# Antibody Fv designs against a Luteitalea outer membrane beta-barrel protein

Target sequence, possibly one domain of the protein: MRLCFDLLRRVPLPTVAVLLAACTLLPSTAAAQASGIGVRGGVSADSLADQFYFGLHYETPELTERLTFRPNVEIGLGDDLTTAAFNFEFAYYLPIRNLPNFDVYVGGGPSVLNFNPDAEDVDSETEAGVNLLGGVLFDNGFFAELKIGAIDSPRLKFGVGYTWR

Starting Fv: VH: EVKLEESGGGLVQPGGSMKLSCATSGFKINNMVMDWVRQSPEKGLEWVAEITVAKQNYATYYAESVKGRFTISRDDSKRRVYLQMNTLRAEDTGIYYCTGYLIWFNYIHYWGQGTLVTVSA VL: DVVMTQTPLSLPVSLGNQASISCRSSQSLVSSGGKNYLHWYLQKPGQSPKLLIYKVSNRLSGVPDRFSGSGSGTDFTLKISRVEAEDLGVYFCSQHLEHPVTFGSGTKLEIK

Predicted structure:
């Protein structure tokens, strides 16, 4: 555990994203119920920066009824800042009847956020945080999601994505 | 390389006025919160004033000891920060540093070399 | 305002020996996110202060690993494992959790 943290501190942001993406691409054949790998993108805003983001995720098979684990990486660009968010989120699919085209979910989890300013004399900084989220998953695999990061200041993300199932 | 360079200091009588200027180079300052910090033998390092960035509506903050007498401003297109000092007092004597920090990090990262302000009859 | 108290005010040391500087704040420097906004600066003779360590223990790029910071809450320590001549000057702690930014009175590191 400490070794992985030490490596993350020393490794450039793109390399960290690749390593996490590789972890999310690990086969889930042991589960036989692999839910899928997906992509996502959207906009984010807070008091510090307005950004566009894109990302990759893996959604596990249900851990228990209606609950999945959704590790994801999101890269934000904008306001002379690059951010990388490594999110370890759970999604709970609400048991709502008579919604034939979509499911509603809520969730959240811990996150690690790296701030990399467009300035040569400044080291990137890493912060731990917690995300809360809600969204709509459509039958065809598309989803729309609202995410709020909460530690020092609220960070709002709105995005859409697709999961191959 | 980021550089901050102050100018405008010197000798001034009590009650007088002076305007300090800070020229920045090596980066855009649009995401940098800018501060003035002064240093005297009596009080050591003392924060004086701060001006934030455009996203925060260029909000300004002042130490109680200078409120109403000093005005901080900035011109991002010229990469300059200013401190207008009015009604100067002997206790305002010191070395004035132009300083800054990136809005995403809360620690002063950049310091100029300082300009001496002497308020003496 | 948050008061920062440094001890000692003067620290004579032989080259190669360890130096330890203490900083205490009048209130906790822990943010809601669990980080301590306590920073260390070095002002070498004839120069302006320069950032050395941010958020307790993070060395700025180019700062030798003989510098280390520790502490939490209200009590913080800067250690220099083997003092070299280039380390001489005045060390300041600073807090940036609460506005306004405040500084300690300084610790002068000098040759014994």
């Amino acid at each position: 555990m400490r070794l992985c943290f030490d490596l993350l501190r020393r490794v450039p942001l793109p390399t960290v994203a690749v390593l996490l993406a590789a972890c999310t691409l690990l086969p889930s054949t042991a589960a036989a119920q692999a839910s899928g790998i997906g992509v996502r993108g959207g906009v984010s805003a807070d008091s510090l920066a307005d950004q566009f983001y894109f990302g990759l995720h893996y959604e596990t098979p249900e851990l228990t009824e209606r609950l999945t684990f959704r590790p994801n990486v999101e890269i934000g660009l904008g306001d002379d800042l690059t951010t990388a968010a490594f999110n370890f989120e759970f999604a709970y699919y609400l048991p709502i009847r008579n919604l034939p085209n979509f499911d509603v979910y809520v969730g959240g989890g811990p996150s690690v956020l790296n701030f990399n300013p467009d300035a040569e004399d400044v080291d990137s900084e890493t912060e731990a945080g917690v995300n809360l989220l809600g969204g709509v998953l459509f039958d065809n695999g598309f989803f729309a999601e609202l995410k709020i990061g909460a530690i020092d200041s609220p960070r709002l993300k709105f995005g859409v994505g697709y999961t191959w199932r | 390389e980021v550089k901050l360079e102050e100018s405008g200091g010197g000798l001034v009588q009590p009650g007088g006025s002076m305007k300090l200027s800070c020229a920045t180079s090596g980066f855009k300052i649009n995401n940098m919160v800018m501060d003035w910090v002064r240093q005297s033998p009596e009080k050591g390092l003392e924060w004086v004033a701060e001006i934030t960035v455009a996203k925060q509506n260029y909000a300004t903050y002042y130490a109680e000891s200078v409120k109403g007498r000093f005005t901080i401003s900035r011109d991002d297109s010229k990469r300059r920060v200013y401190l207008q000092m009015n009604t100067l007092r002997a206790e305002d004597t010191g070395i004035y540093y132009c300083t800054g920090y990136l809005i995403w990090f809360n620690y002063i990262h950049y310091w100029g070399q300082g300009t001496l302000v002497t308020v003496s009859a | 305002d948050v008061v920062m108290t440094q001890t000692p005010l003067s620290l004579p040391v032989s080259l190669g020996n360890q130096a330890s500087i203490s900083c205490r704040s009048s209130q906790s420097l822990v943010s809601s996110g669990g980080k301590n906004y306590l920073h260390w600066y070095l002002q070498k003779p004839g120069q302006s202060p320069k950032l050395l360590i941010y958020k307790v223990s993070n060395r700025l790029s180019g700062v030798p690993d003989r510098f280390s910071g520790s502490g939490s809450g209200t009590d913080f320590t800067l250690k220099i494992s083997r003092v070299e001549a280039e380390d001489l000057g005045v060390y300041f702690c600073s807090q940036h959790l609460e506005h306004p930014v405040t500084f300690g009175s300084g610790t002068k590191l000098e040759i014994k």

The site was strongly acidic. It took in the target's Asp46 to Asp50, Asp79 to Leu81, Phe115 to Ala128, and Asp152, spread over loops and strands. Leu48, Leu81, Phe115, Pro117 and Val122 offered nonpolar surface among the carboxylates.

All structures and binding outcomes here were computed, with no measured affinities behind them. Residues are numbered sequentially along each chain. Each round mutated the template, the best design so far, and was compared with it.

## Round 1: heavy Trp104 to Asn

Heavy Trp104, in CDR-H3, packed against target Leu48, Leu81 and Pro117 and hydrogen-bonded to the Leu48 backbone. With Asn there, predicted affinity fell and the mutation was dropped. Asn only grazed the two leucines, probably too small and polar to cover this hydrophobic patch.

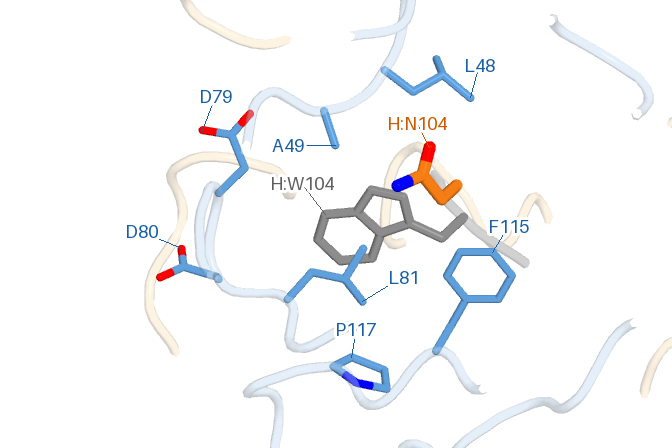
Heavy Trp104 to Asn near target Leu48, Leu81 and Pro117, with old side chains gray, new ones orange and target residues blue. Only one of the repeated predictions is pictured each time, with dashes for its possible hydrogen bonds; the discussion ignores those that don't recur across predictions.

## Round 2: heavy Phe105 to Ile, light Ser32 to Asp

Heavy Phe105 lay against target Phe115, Pro117, Val122 and Glu125, while light Ser32 brushed Ile151 and Asp152. The pair was predicted to diminish binding and was discarded. No reliable pose emerged. Lost aromatic packing or a new carboxylate near target Asp152 could each be responsible.

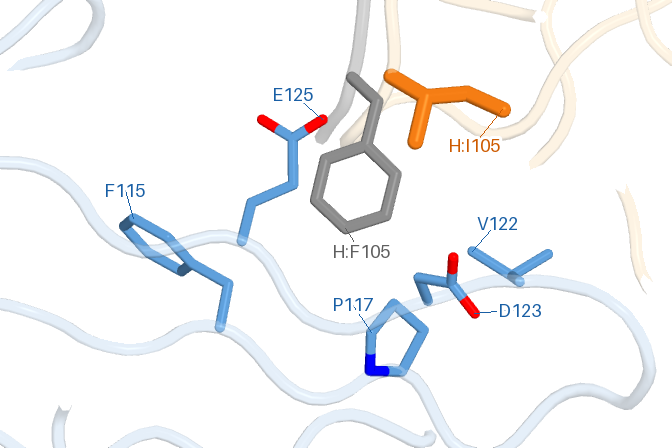
Heavy Phe105 to Ile, with target Phe115, Pro117, Val122 and Glu125.

## Round 3: light Tyr37 to Arg

Light Tyr37, in CDR-L1, hydrogen-bonded to target Asp152. Arg left predicted affinity about level, so the template stood. It formed a salt bridge with Asp152, but hydrogen bonds to the target's Asp121 and Asp123 backbones disappeared elsewhere, perhaps offsetting the gain.

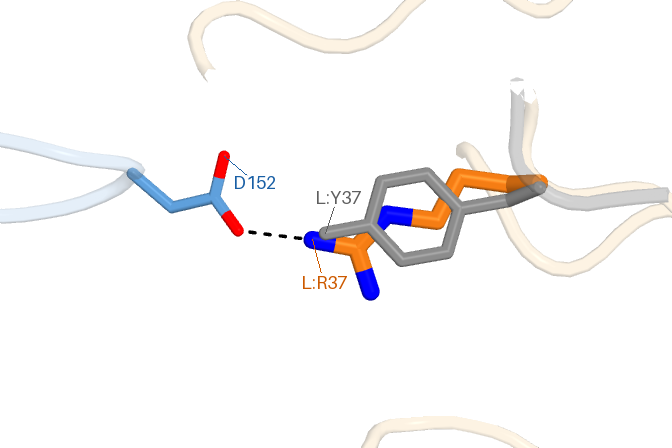
Light Tyr37 to Arg beside target Asp152.

## Round 4: heavy Asn31 to Phe, light Arg59 to Lys

Heavy Asn31, in CDR-H1, hydrogen-bonded to target Asp80 and the Asp79 backbone; light Arg59 scarcely reached Asp123. The modelled interface deteriorated, and neither mutation was kept. The complex could not be placed with confidence. Phe cannot make Asn's side-chain hydrogen bonds, a plausible but unisolated cause.

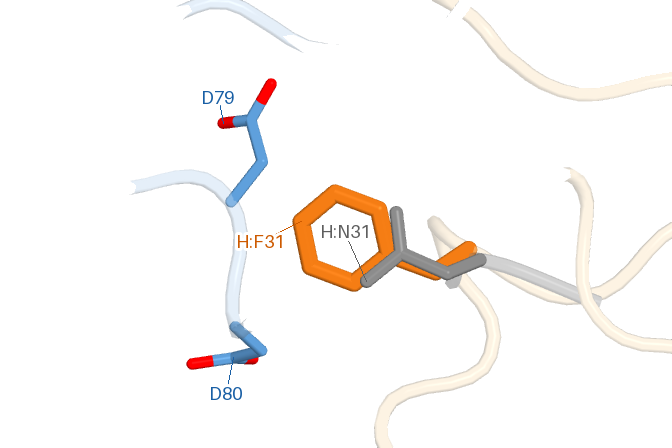
Heavy Asn31 to Phe near target Asp79 and Asp80.

## Round 5: heavy Gln56 to Ser

Heavy Gln56, in CDR-H2, had no stable contact with the target. Predicted binding hardly moved, and Gln stayed. Ser made no steady contact either, so there was probably little to gain or lose.

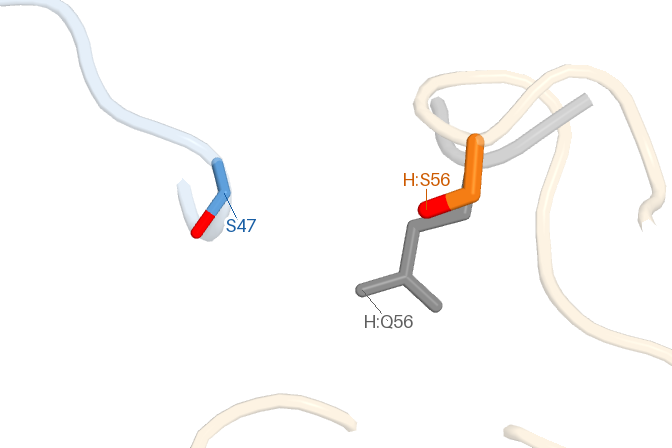
Heavy Gln56 to Ser, with target Ser47.

## Round 6: light Lys35 to Arg

Light Lys35, in CDR-L1, packed against target Glu127 and formed a salt bridge with it. The swap made little difference to predicted affinity and was set aside. Arg kept both contacts and added a hydrogen bond to the target's Thr126 backbone; either cation apparently served.

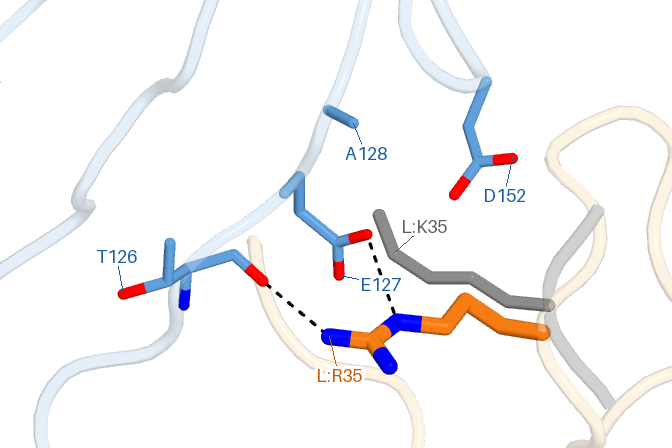
Light Lys35 to Arg near target Thr126, Glu127 and Asp152.

## Round 7: heavy Leu102 to Val, heavy Tyr107 to His

In CDR-H3, Leu102 touched target Pro117 and Val122, and Tyr107 both packed on and hydrogen-bonded to target Glu125. The modelled interface held steady, and the template was unchanged. Val still reached Val122 and His kept the hydrogen bond, suggesting that the lost packing mattered little.

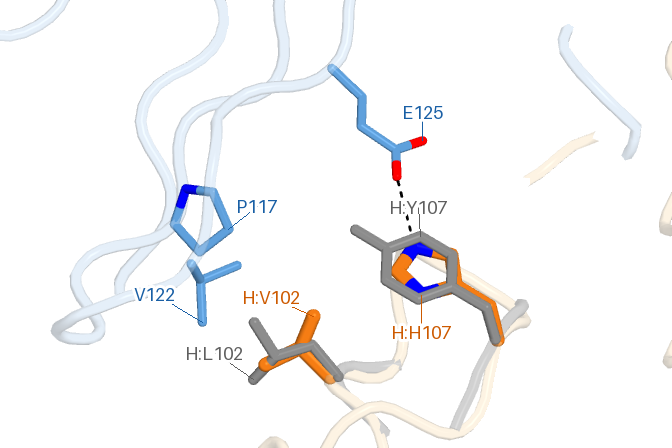
Heavy Leu102 to Val and Tyr107 to His, with target Pro117, Val122 and Glu125.

## Round 8: heavy Tyr107 to Lys

Heavy Tyr107, the neutral partner of target Glu125, was next mutated alone. Predicted affinity rose, and this design became the template. Lys formed a salt bridge with Glu125, and a full positive charge likely suited that acid better than Tyr or the mostly neutral His. Elsewhere, two hydrogen bonds to the target backbone were lost, and light Ser32 gained one to target Asp152.

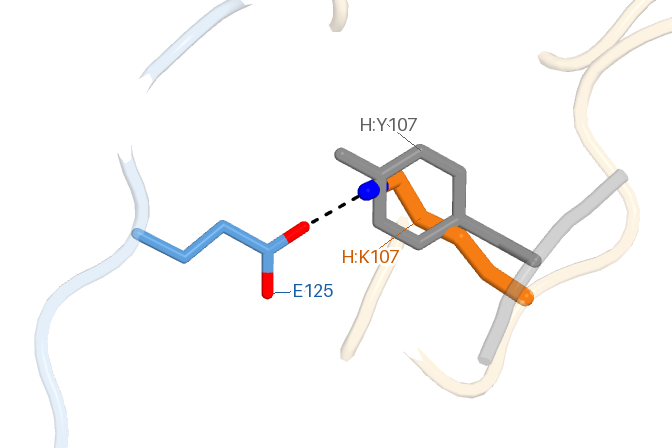
Heavy Tyr107 to Lys beside target Glu125.

## Round 9: heavy Ile29 to Ser, light Ser32 to Ile

Heavy Ile29 had no steady target contact, while light Ser32 now hydrogen-bonded to the side chain and backbone of target Asp152. Together the mutations were predicted to boost binding, and both were carried forward. Neither new residue made a lasting contact, though heavy Lys28 came to rest against target Asp80. The contacts did not clearly explain the gain, and neither mutation could be credited alone.

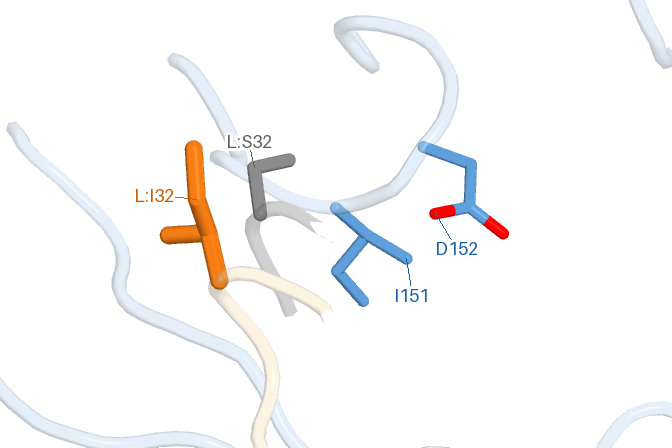
Light Ser32 to Ile near target Ile151 and Asp152.

## Round 10: light Lys35 to Arg

This mutation was repeated on the new template, where light Lys35 still paired with target Glu127. Predicted affinity again stayed about the same, and Lys remained. Arg bridged both Glu127 and Asp152, but heavy Ile103 lost its packing on target Leu48, possibly cancelling any benefit.

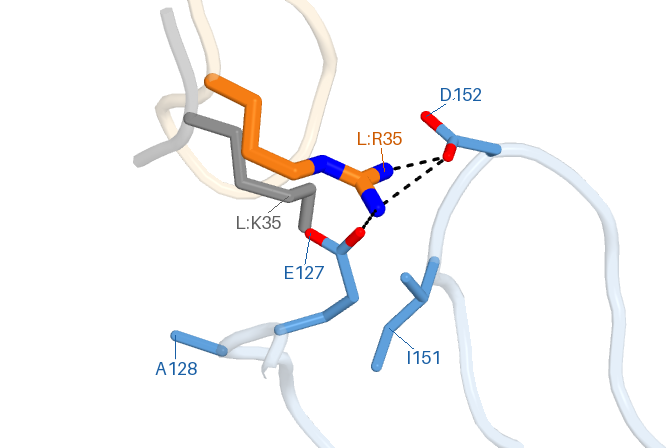
Light Lys35 to Arg, with target Glu127 and Asp152.

## Round 11: heavy Tyr101 to Arg, light Lys35 to Arg

Heavy Tyr101, in CDR-H3, made no stable target contact; light Lys35 held its salt bridge to target Glu127. The modelled interface improved, and both mutations entered the template. Arg35 packed on Glu127 and hydrogen-bonded to the Thr126 backbone, without the salt bridge. Light Tyr37 and Tyr54 gained hydrogen bonds to target Glu127 and Asp123, respectively.

Because Arg35 alone had been neutral on the same template, the gain pointed to heavy Arg101, alone or in combination. It had no steady contact, so it may have acted through longer-range attraction to the acidic site or through loop shape.

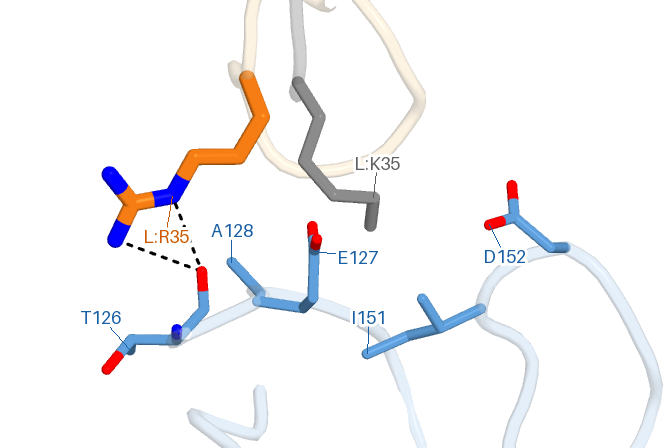
Light Lys35 to Arg near target Thr126, Glu127 and Asp152.

## Round 12: heavy Gln56 to Leu, light Leu60 to His

Heavy Gln56 now packed on target Ser47 and hydrogen-bonded to its backbone, while light Leu60 had no steady contact. Predicted affinity fell, so the pair was rejected. Leu56 kept only the packing, and His60 found no partner. Neighbouring heavy Lys55 lost its packing on target Ser47 and Leu48 and shifted its backbone hydrogen bond from Asp46 to Leu48, which may have contributed.

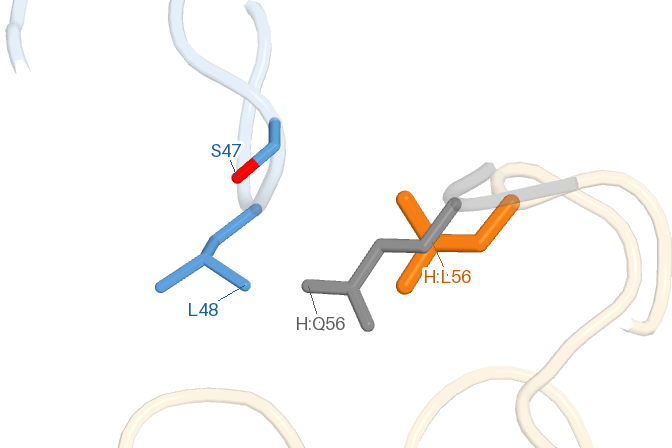
Heavy Gln56 to Leu beside target Ser47 and Leu48.

## Round 13: heavy Lys55 to Asp, light Tyr37 to Phe

Heavy Lys55, in CDR-H2, formed a salt bridge with target Asp50, hydrogen-bonded to the Asp46 backbone and lay along Ser47 to Ala49. Light Tyr37 hydrogen-bonded to target Glu127. The modelled interface deteriorated sharply, and the template was retained. Asp55 lost those contacts and sat near the like-charged target Asp79, while Phe37, lacking the hydroxyl, merely grazed Asp152. Charge reversal was the likelier cause, though it was not tested alone.

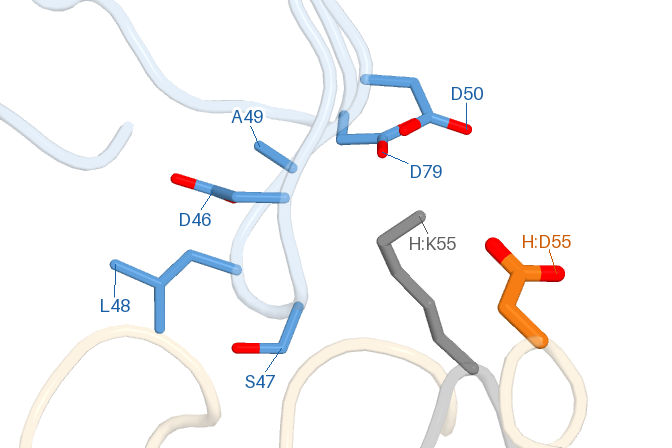
Heavy Lys55 to Asp, with target Asp46 to Asp50 and Asp79.

## Round 14: light Val30 to Phe

Light Val30, in CDR-L1, made no steady contact with the target. Phe brought no appreciable change in predicted binding and was not adopted. The larger ring apparently lay too far away to add packing.

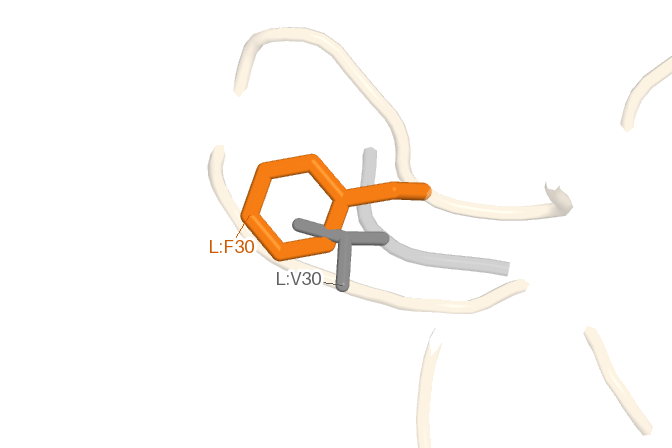
Light Val30 to Phe, with no target residue close enough to be drawn.

## Round 15: heavy Gln56 to Leu, light Val56 to Ile

Heavy Gln56 contacted target Ser47 as before, and light Val56 had no stable partner. Predicted affinity was essentially unchanged, as was the template. Leu56 again kept only its packing, and Ile56 made no steady contact. Since Leu56 was tolerated here, the fall in round 12 may have owed more to light His60 or to that combination.

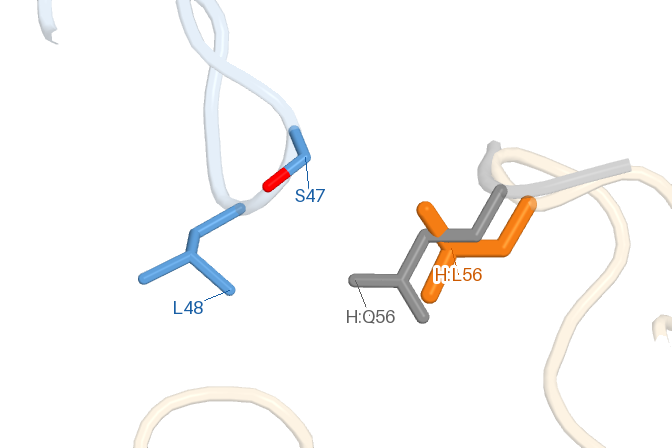
Heavy Gln56 to Leu near target Ser47 and Leu48.

## Round 16: heavy Leu102 to Tyr, heavy Asn106 to Gln

Heavy Leu102 rested on target Val122, and heavy Asn106 hydrogen-bonded to target Asp152. The modelled interface neither improved nor deteriorated appreciably, and both were left as they were. Tyr extended the packing to target Ala119, while Gln lost the hydrogen bond; the effects may have balanced.

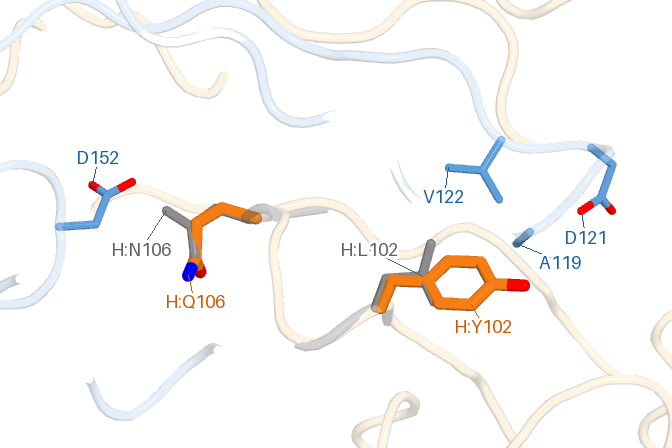
Heavy Leu102 to Tyr and Asn106 to Gln, with the old binder laid onto the new pose beside target Ala119, Val122 and Asp152.

## Round 17: heavy Leu102 to Met, light Tyr37 to Leu

Heavy Leu102 packed on target Val122, and light Tyr37 hydrogen-bonded to target Glu127. Predicted affinity stayed level, and the pair was not kept. Met preserved the packing, whereas Leu37 lost steady contact. That hydrogen bond thus seemed dispensable, further implicating heavy Asp55 in round 13.

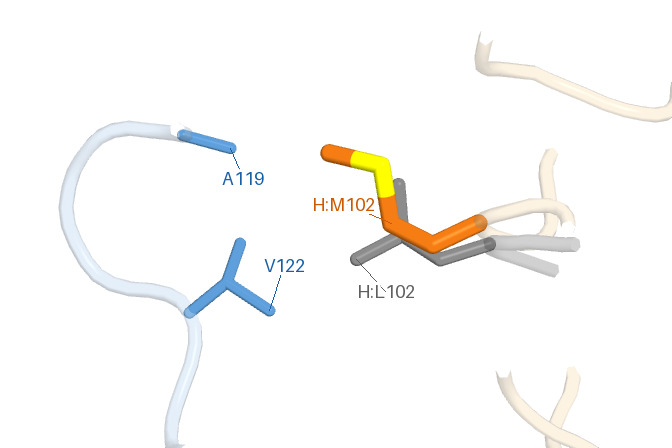
Heavy Leu102 to Met near target Ala119 and Val122.

## The final design

The best design came from round 11: VH: EVKLEESGGGLVQPGGSMKLSCATSGFKSNNMVMDWVRQSPEKGLEWVAEITVAKQNYATYYAESVKGRFTISRDDSKRRVYLQMNTLRAEDTGIYYCTGRLIWFNKIHYWGQGTLVTVSA VL: DVVMTQTPLSLPVSLGNQASISCRSSQSLVSIGGRNYLHWYLQKPGQSPKLLIYKVSNRLSGVPDRFSGSGSGTDFTLKISRVEAEDLGVYFCSQHLEHPVTFGSGTKLEIK

It carried heavy Ile29 to Ser, Tyr101 to Arg and Tyr107 to Lys, plus light Ser32 to Ile and Lys35 to Arg. Its predicted affinity was far above that of the start, with moderate confidence in the modelled interface.

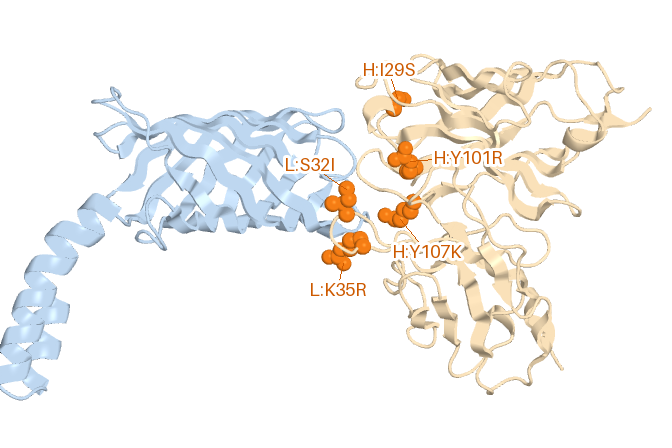
The final complex, with the target pale blue, the binder pale orange and side chains that differ from the start as orange spheres.

## What this target wants

The predictions favored a hydrophobic CDR-H3 core surrounded by cations and hydrogen-bond donors. Large aromatics at heavy 104 and 105 covered target Leu48, Leu81, Phe115 and Pro117, with heavy Ile103 also on Leu48. Heavy 102 accepted varied hydrophobic side chains against target Val122.

Around that core, the models favored Lys at heavy 107 for target Glu125 and at heavy 55 for target Asp50. Heavy Lys28 and Asn31 engaged target Asp80, and light Lys55 bridged Glu125 and Glu127. Light 35 took Lys or Arg, and heavy Arg101 appeared to help without direct contact.

The predictions argued against a small polar residue at heavy 104 and, from paired mutations only, against losing heavy Phe105 or Asn31 or placing acids near the target's carboxylates, especially at heavy 55. Extra polar contacts alone did not reliably raise predicted affinity.